# Side-chain substitutions in a minibinder against a DUF2795 protein

The target was a DUF2795 domain-containing protein from Actinomycetota.

Target sequence: MPSSHPLPGLQQLLDEVYVSDERVSRDEIVRRATAADLPAVTLSRLDALPEGEYAYDEVLESVELLGDEDD

Starting minibinder: PSEAERRRRRVEELLERMREILEELAEEGATAERERRYRRAHSEHHDVVQALRRRPDGERGRSLFRRGIKLWLLFQALRRQ

This is the structural model for those sequences.
């Protein structure tokens, strides 16, 4: 059975963030997620991202990979 | 050598450097200097691998990107020991 669950609010946030830009920094993504009052689980996962700029699909892929760190 | 080939070589060099720093962390422990060196190498890897992913056939870039994220997980685990 798949162990990953979609992070609440993440895709909606990313749809807004990537309207004009193809690449957005990790810090900007976290800032916008905070301003949008996303749930703590989503903010925590975004905060775990390595520093750098990300495309839409890279955020999703990285968050998925980082989410598998726990049992 | 083509730009793509040059970038691929650079990414492989950066992955090797990242792995070497992680071995130092594992054997000798985390220090602020070792963590800064790792973050610098990881940031450069991230930037270079992004150019590879943007090519029409970005399969190698995606694979190299995932290897970087896995090393980041190991880095975080080693920092905690």
């Amino acid at each position: 059975m798949p162990s990953s669950h979609p992070l609440p609010g993440l895709q909606q946030l990313l749809d807004e963030v990537y309207v004009s830009d193809e690449r957005v920094s990790r810090d900007e993504i976290v800032r916008r997620a905070t301003a949008a009052d996303l749930p703590a689980v989503t903010l925590s996962r975004l905060d775990a991202l390595p520093e750098g700029e990300y495309a839409y699909d890279e955020v999703l892929e990285s968050v998925e990979l980082l989410g598998d760190e726990d049992d | 050598p083509s730009e793509a080939e040059r970038r691929r070589r650079r990414v492989e060099e950066l992955l090797e450097r990242m792995r070497e720093i992680l071995e130092e962390l594992a054997e000798e422990g985390a220090t602020a200097e070792r963590e800064r060196r790792y973050r610098r190498a990881h940031s450069e890897h991230h930037d270079v691998v992004q150019a590879l992913r943007r090519r029409p056939d970005g399969e190698r870039g995606r694979s190299l990107f995932r290897r970087g994220i896995k090393l980041w997980l190991l880095f975080q685990a080693l920092r905690r020991q």

All structures and outcomes below were computed, and none was measured experimentally.

## 1. H46->L/W72->V

Binder H46, on helix 2, lay against target G52 and Y54 and hydrogen-bonded to the E53 backbone. Binder W72, on helix 3, covered target P50 and hydrogen-bonded to the A48 backbone. The double variant's predicted affinity was lower than that of the starting design. No reliable complex emerged. Neither new side chain can form hydrogen bonds, a plausible cause, although their effects were not separated.

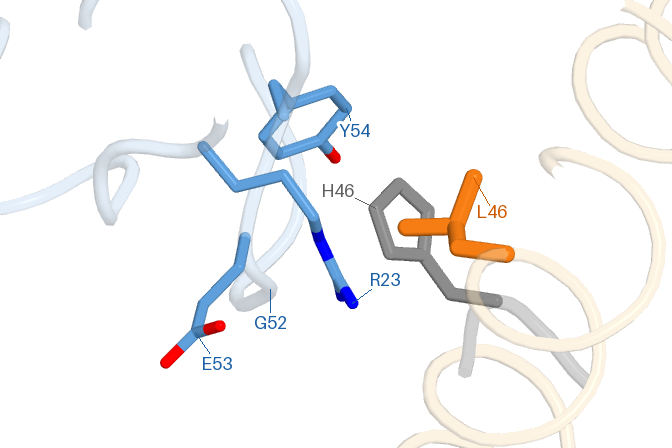
H46->L near target R23, G52, E53 and Y54, with the old side chain gray, the new one orange and target residues blue. Throughout, dashed lines are the polar contacts of just the one model drawn; the description keeps to bonds found in a majority of the models.

## 2. R53->K

Binder R53, on helix 2, formed salt bridges with target D57, E58 and E61. When lysine was tried, modelled binding dropped. The binder's placement became uncertain, perhaps because lysine's amine cannot span this acidic cluster as arginine's broad guanidinium group can.

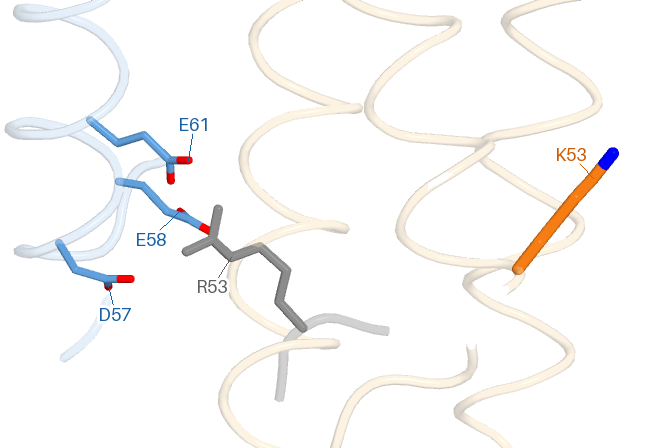
R53->K, laid onto the earlier pose, with target D57, E58 and E61.

## 3. L73->V

Binder L73, on helix 3, rested against target L66 and E69. Judged against the starting design, valine improved predicted binding, and this design became the current lead. V73 only grazed the same residues, so a shorter side chain may have let neighbouring positions settle more closely.

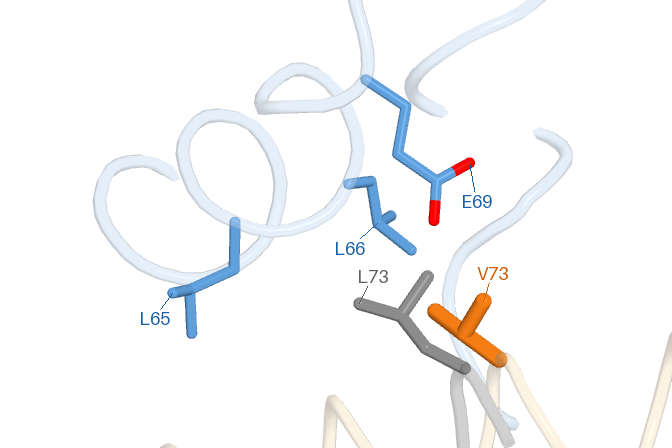
L73->V beside target L65, L66 and E69.

## 4. Q50->T

In the current lead, Q50 on helix 2 hydrogen-bonded to target R23, E58 and the E53 backbone. Threonine marked a large regression in predicted binding. No dependable arrangement was found; threonine is polar but was probably too short to reach these partners.

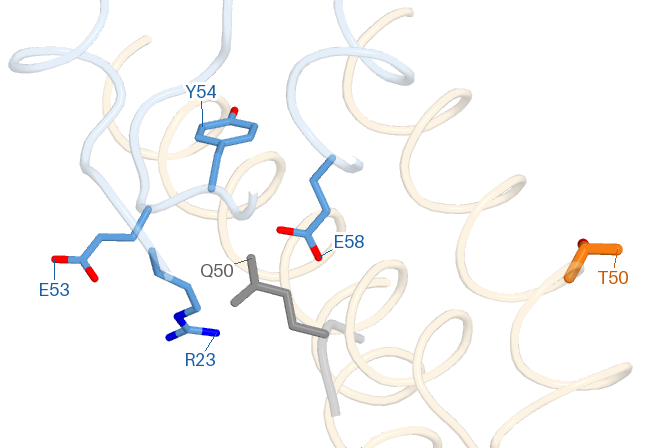
Q50->T, laid onto the earlier pose, with target R23, E53, Y54 and E58.

## 5. Q50->T/I69->M

The same substitution of the hydrogen-bonding Q50 was paired with methionine at binder I69, which sat on helix 3 among target P50, S62, L65 and L66. Predicted affinity declined sharply from that of the current lead. The interface was unresolved, and methionine evidently did not compensate for threonine.

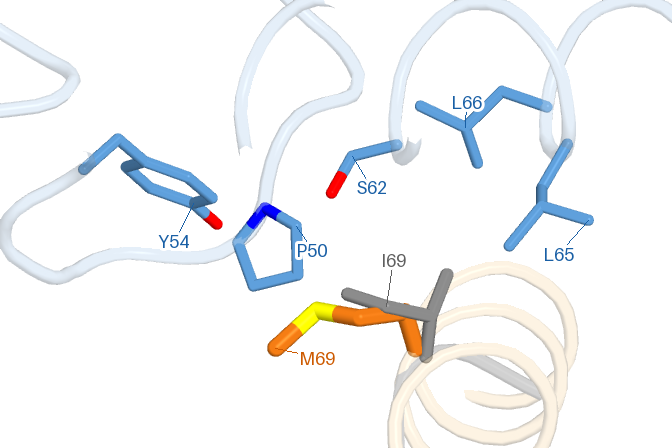
I69->M with target P50, Y54, S62, L65 and L66.

## 6. I69->M

Methionine next replaced binder I69 alone, in the same largely nonpolar patch. Computed affinity was far lower than that of the current lead. The binder could not be placed reliably. In this background, a flexible side chain may have anchored it less well than branched isoleucine.

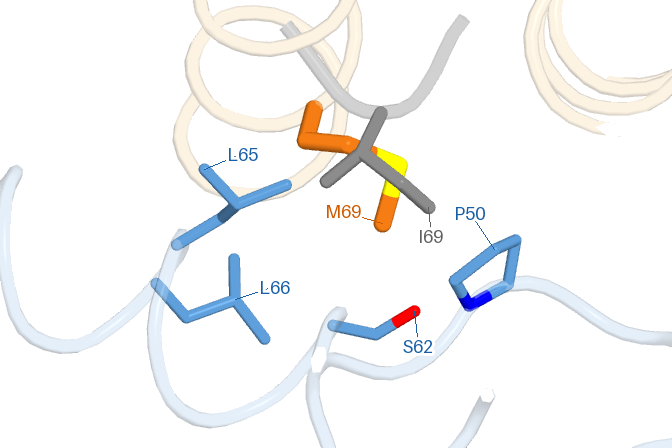
I69->M among target P50, S62, L65 and L66.

## 7. Q76->R

Binder Q76, on helix 3, had no persistent target contact. With arginine there, modelled binding dropped steeply. No clear binding mode remained, and the contacts did not explain the loss.

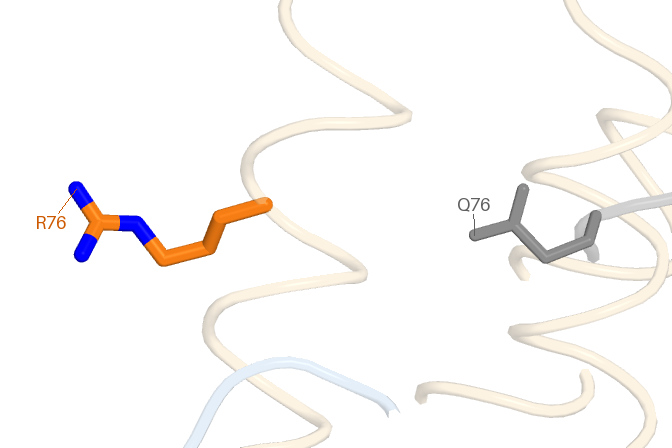
Q76->R, laid onto the earlier pose, with no target residue close enough to draw.

## 8. R54->L

Binder R54, on helix 2, brushed target R23. Judged against the current lead, leucine greatly diminished predicted binding. The complex was poorly defined. Removing a positive charge near another might have relieved repulsion, so the contacts offered no explanation.

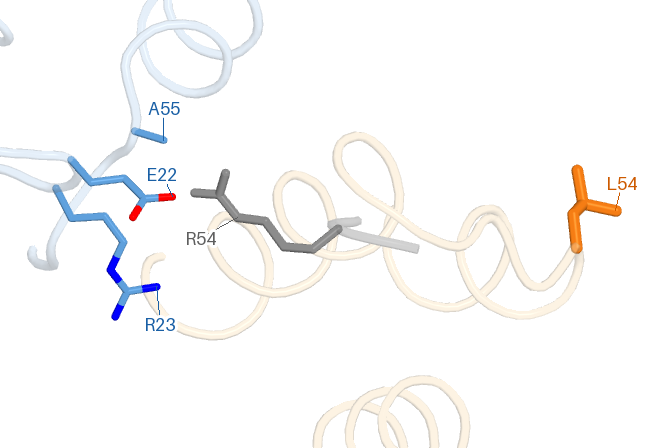
R54->L, laid onto the earlier pose, with target E22, R23 and A55.

## 9. R36->A/I69->M

Alanine replaced binder R36, a helix 2 residue without a steady target partner, while methionine again replaced I69 against target P50, S62, L65 and L66. The design was a large predicted regression from the current lead. Its placement was uncertain, as with I69->M alone, leaving alanine's own effect unknown.

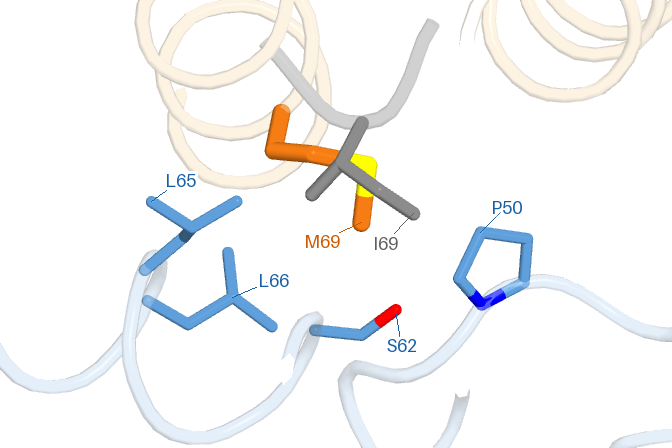
I69->M facing target P50, S62, L65 and L66.

## 10. R62->Y/R66->K

On helix 3, binder R62 touched target E61, while binder R66 formed a salt bridge with that glutamate and leaned on target L65. For the double variant, predicted affinity declined.

Y62 met target E61 and L65, and K66 retained target L65 but moved its salt bridge to D71. Binder R39 and F65 gained packing with target E51 and L65, respectively. However, binder Q50 lost its hydrogen bonds to target R23 and E53, and binder R53 its bridge to target D57. These polar losses may have outweighed the added packing.

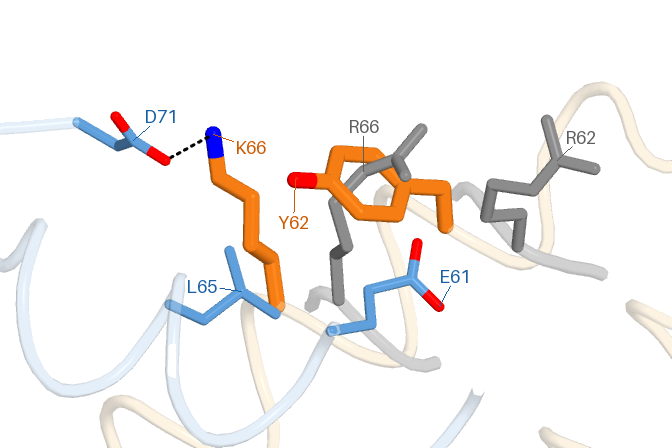
R62->Y/R66->K with target E61, L65 and D71.

## 11. R39->L/H42->L

On helix 2, binder R39 formed a salt bridge with target E51, and binder H42 skimmed target P50. With leucine at both, predicted affinity was lower than that of the current lead. No trustworthy complex resulted. Losing the charge pair may have contributed, but neither substitution was tested alone.

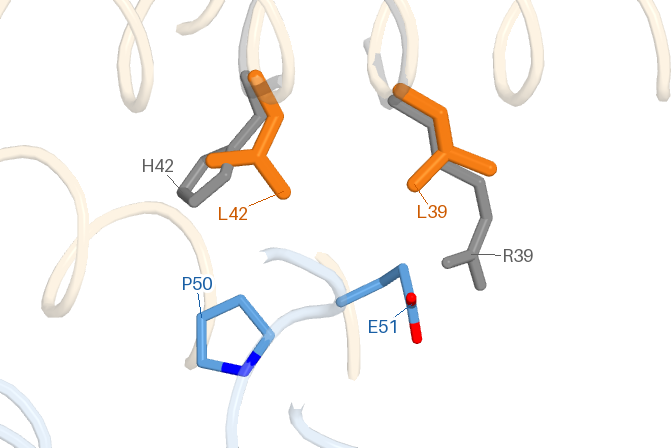
R39->L/H42->L near target P50 and E51.

## 12. F65->I

Binder F65, on helix 3, pressed against target Y54 and E58. When isoleucine was tried, modelled binding fell sharply. New contacts could not be assigned, but a branched aliphatic group probably could not replace the ring's broad face.

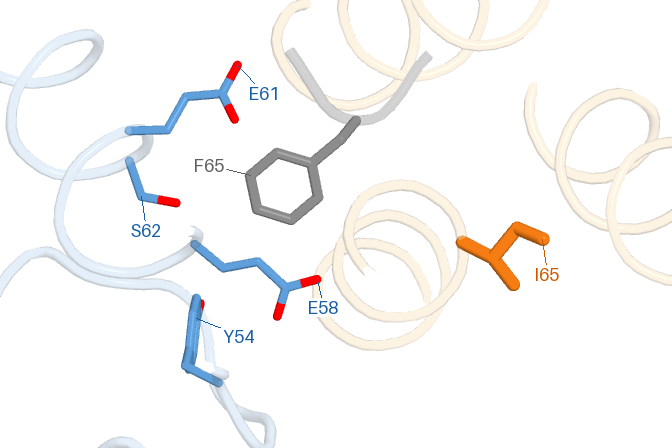
F65->I, laid onto the earlier pose, with target Y54, E58, E61 and S62.

## 13. R66->E

Binder R66 paired with target E61 and lay along L65. Against the current lead, glutamate conferred much weaker predicted binding. The binder had no settled position, plausibly because charge reversal turned attraction to target E61 into repulsion.

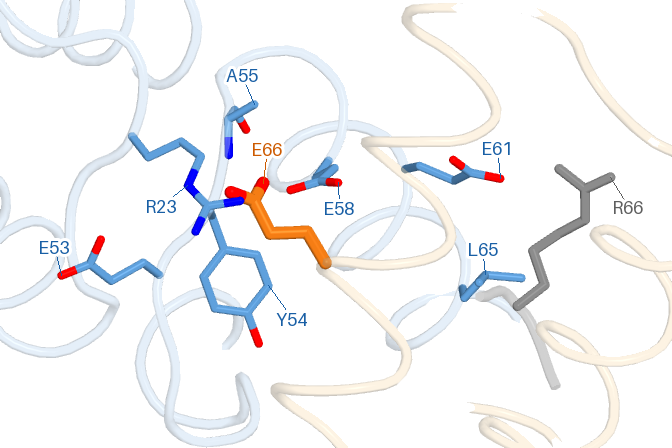
R66->E, laid onto the earlier pose, with target R23, E53, Y54, A55, E58, E61 and L65.

## 14. W72->I

Binder W72 covered target L49 and P50 and hydrogen-bonded to the A48 backbone. Isoleucine brought a large regression in computed binding. As in the design carrying valine here, no reliable interface formed, suggesting that the indole's surface, its NH donor or both mattered.

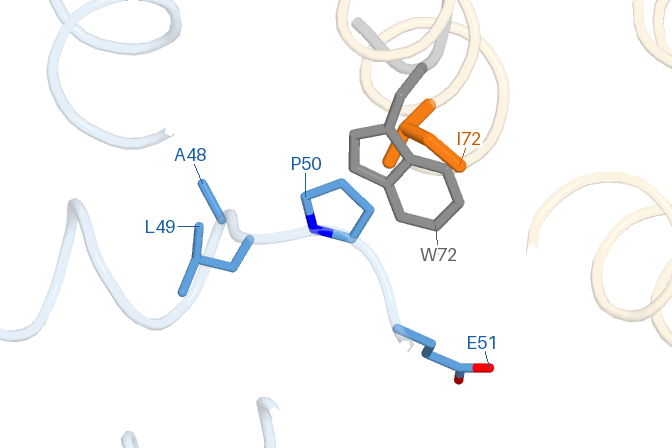
W72->I beside target A48, L49, P50 and E51.

## 15. P56->E/I69->M

Glutamate replaced binder P56, a loop residue without lasting target contact, and methionine replaced I69 against target P50, S62, L65 and L66. Predicted affinity improved greatly, and this design, retaining V73, became the current lead.

M69 kept isoleucine's partners, and E56 made no steady contact. Binder K70 and V73 gained packing against target L65. Binder R39 and R53 lost salt bridges to target E51 and E61, respectively, and R53 approached the like-charged target R23. Because I69->M alone had been harmful, the loop substitution may have adjusted the helices to accommodate methionine. P56->E was never tested alone, so whether methionine helped remained unknown.

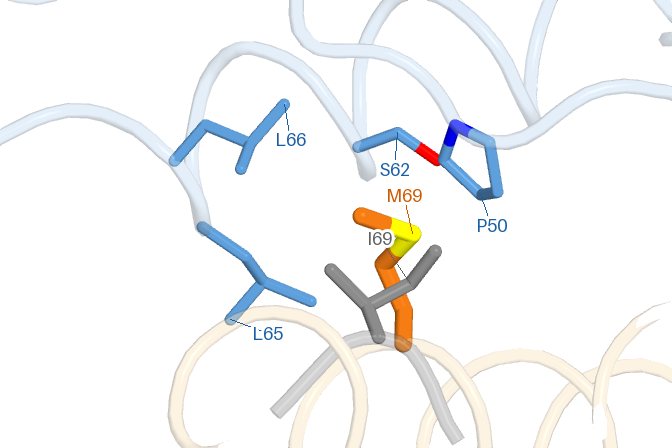
I69->M against target P50, S62, L65 and L66.

## 16. S63->A

Binder S63, on helix 3, had no regular target partner. The alanine variant's predicted affinity was far lower than that of the current lead. Its binding geometry was undetermined, and interface contacts did not account for the result.

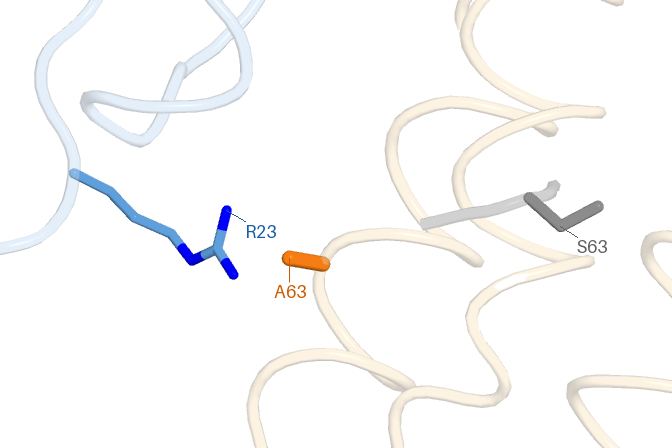
S63->A, laid onto the earlier pose, with target R23.

## 17. Q50->Y

Binder Q50 now simply rested against target R23. When tyrosine was tried, modelled binding dropped steeply. Y50 kept that contact. Binder R53 regained its bridge to target E61 and moved clear of R23, but lost packing against E58, while binder R66 lost packing against target E61. The bulky ring may have loosened the fit over the acidic patch.

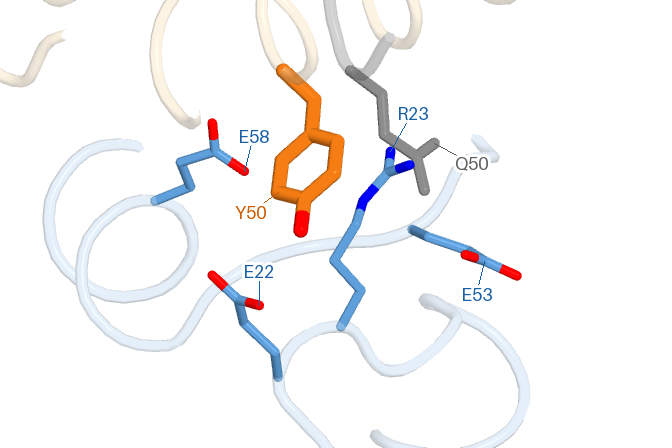
Q50->Y with target E22, R23, E53 and E58.

## 18. Q76->R

Arginine again replaced binder Q76, which still lacked a steady contact, now in a background containing E56 and M69. Judged against the current lead, it improved predicted binding and was retained. R76 lightly touched target A48 and L66, and binder R53 no longer crowded target R23. Relief of that repulsion may have helped; the contrast with design 7 suggested that the benefit depended on the intervening substitutions.

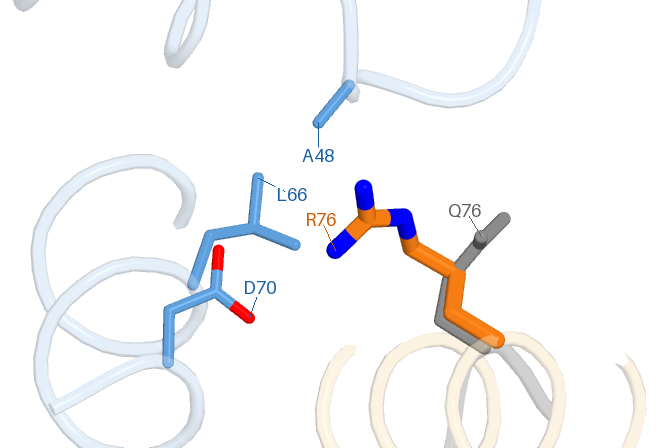
Q76->R near target A48, L66 and D70.

## The final design and the target's preferences

Design 18, carrying P56->E/I69->M/L73->V/Q76->R, was the best overall. Its interface was confidently modelled, and its predicted binding was far better than that of the start.

Final sequence: PSEAERRRRRVEELLERMREILEELAEEGATAERERRYRRAHSEHHDVVQALRRREDGERGRSLFRRGMKLWVLFRALRRQ

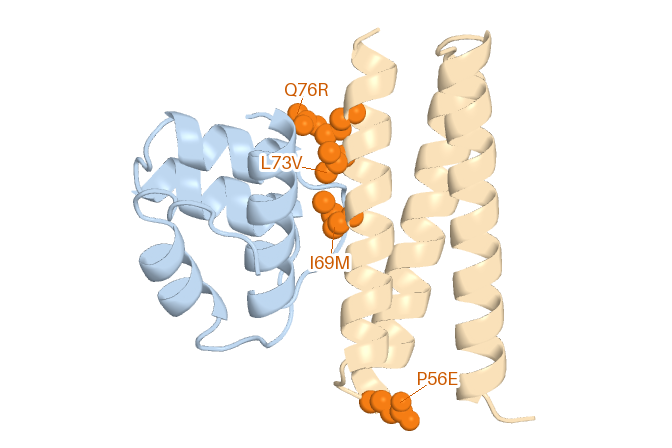
The final complex, with the target pale blue, the binder pale orange and side chains differing from the start as orange spheres.

The predictions favored arginine at binder positions 53 and 66, facing the target's acidic D57, E58 and E61, and glutamine at 50, beside target R23. They also favored keeping the binder's rings: H46 and W72, which combined packing with hydrogen bonds to the target backbone, F65 against target Y54, and, less certainly, H42 against target P50.

Over the target's nonpolar L65 and L66, they favored a small valine at binder position 73 and a hydrophobic residue at 69, flanked by K70. Methionine at 69 and arginine at 76 fared well only in designs containing loop E56.

The predictions argued against lysine at binder position 53, an acid at 66, threonine or tyrosine at 50, and aliphatic replacements for the rings. They also disfavored R54->L and S63->A, so sparse target contact did not make a position safe to change.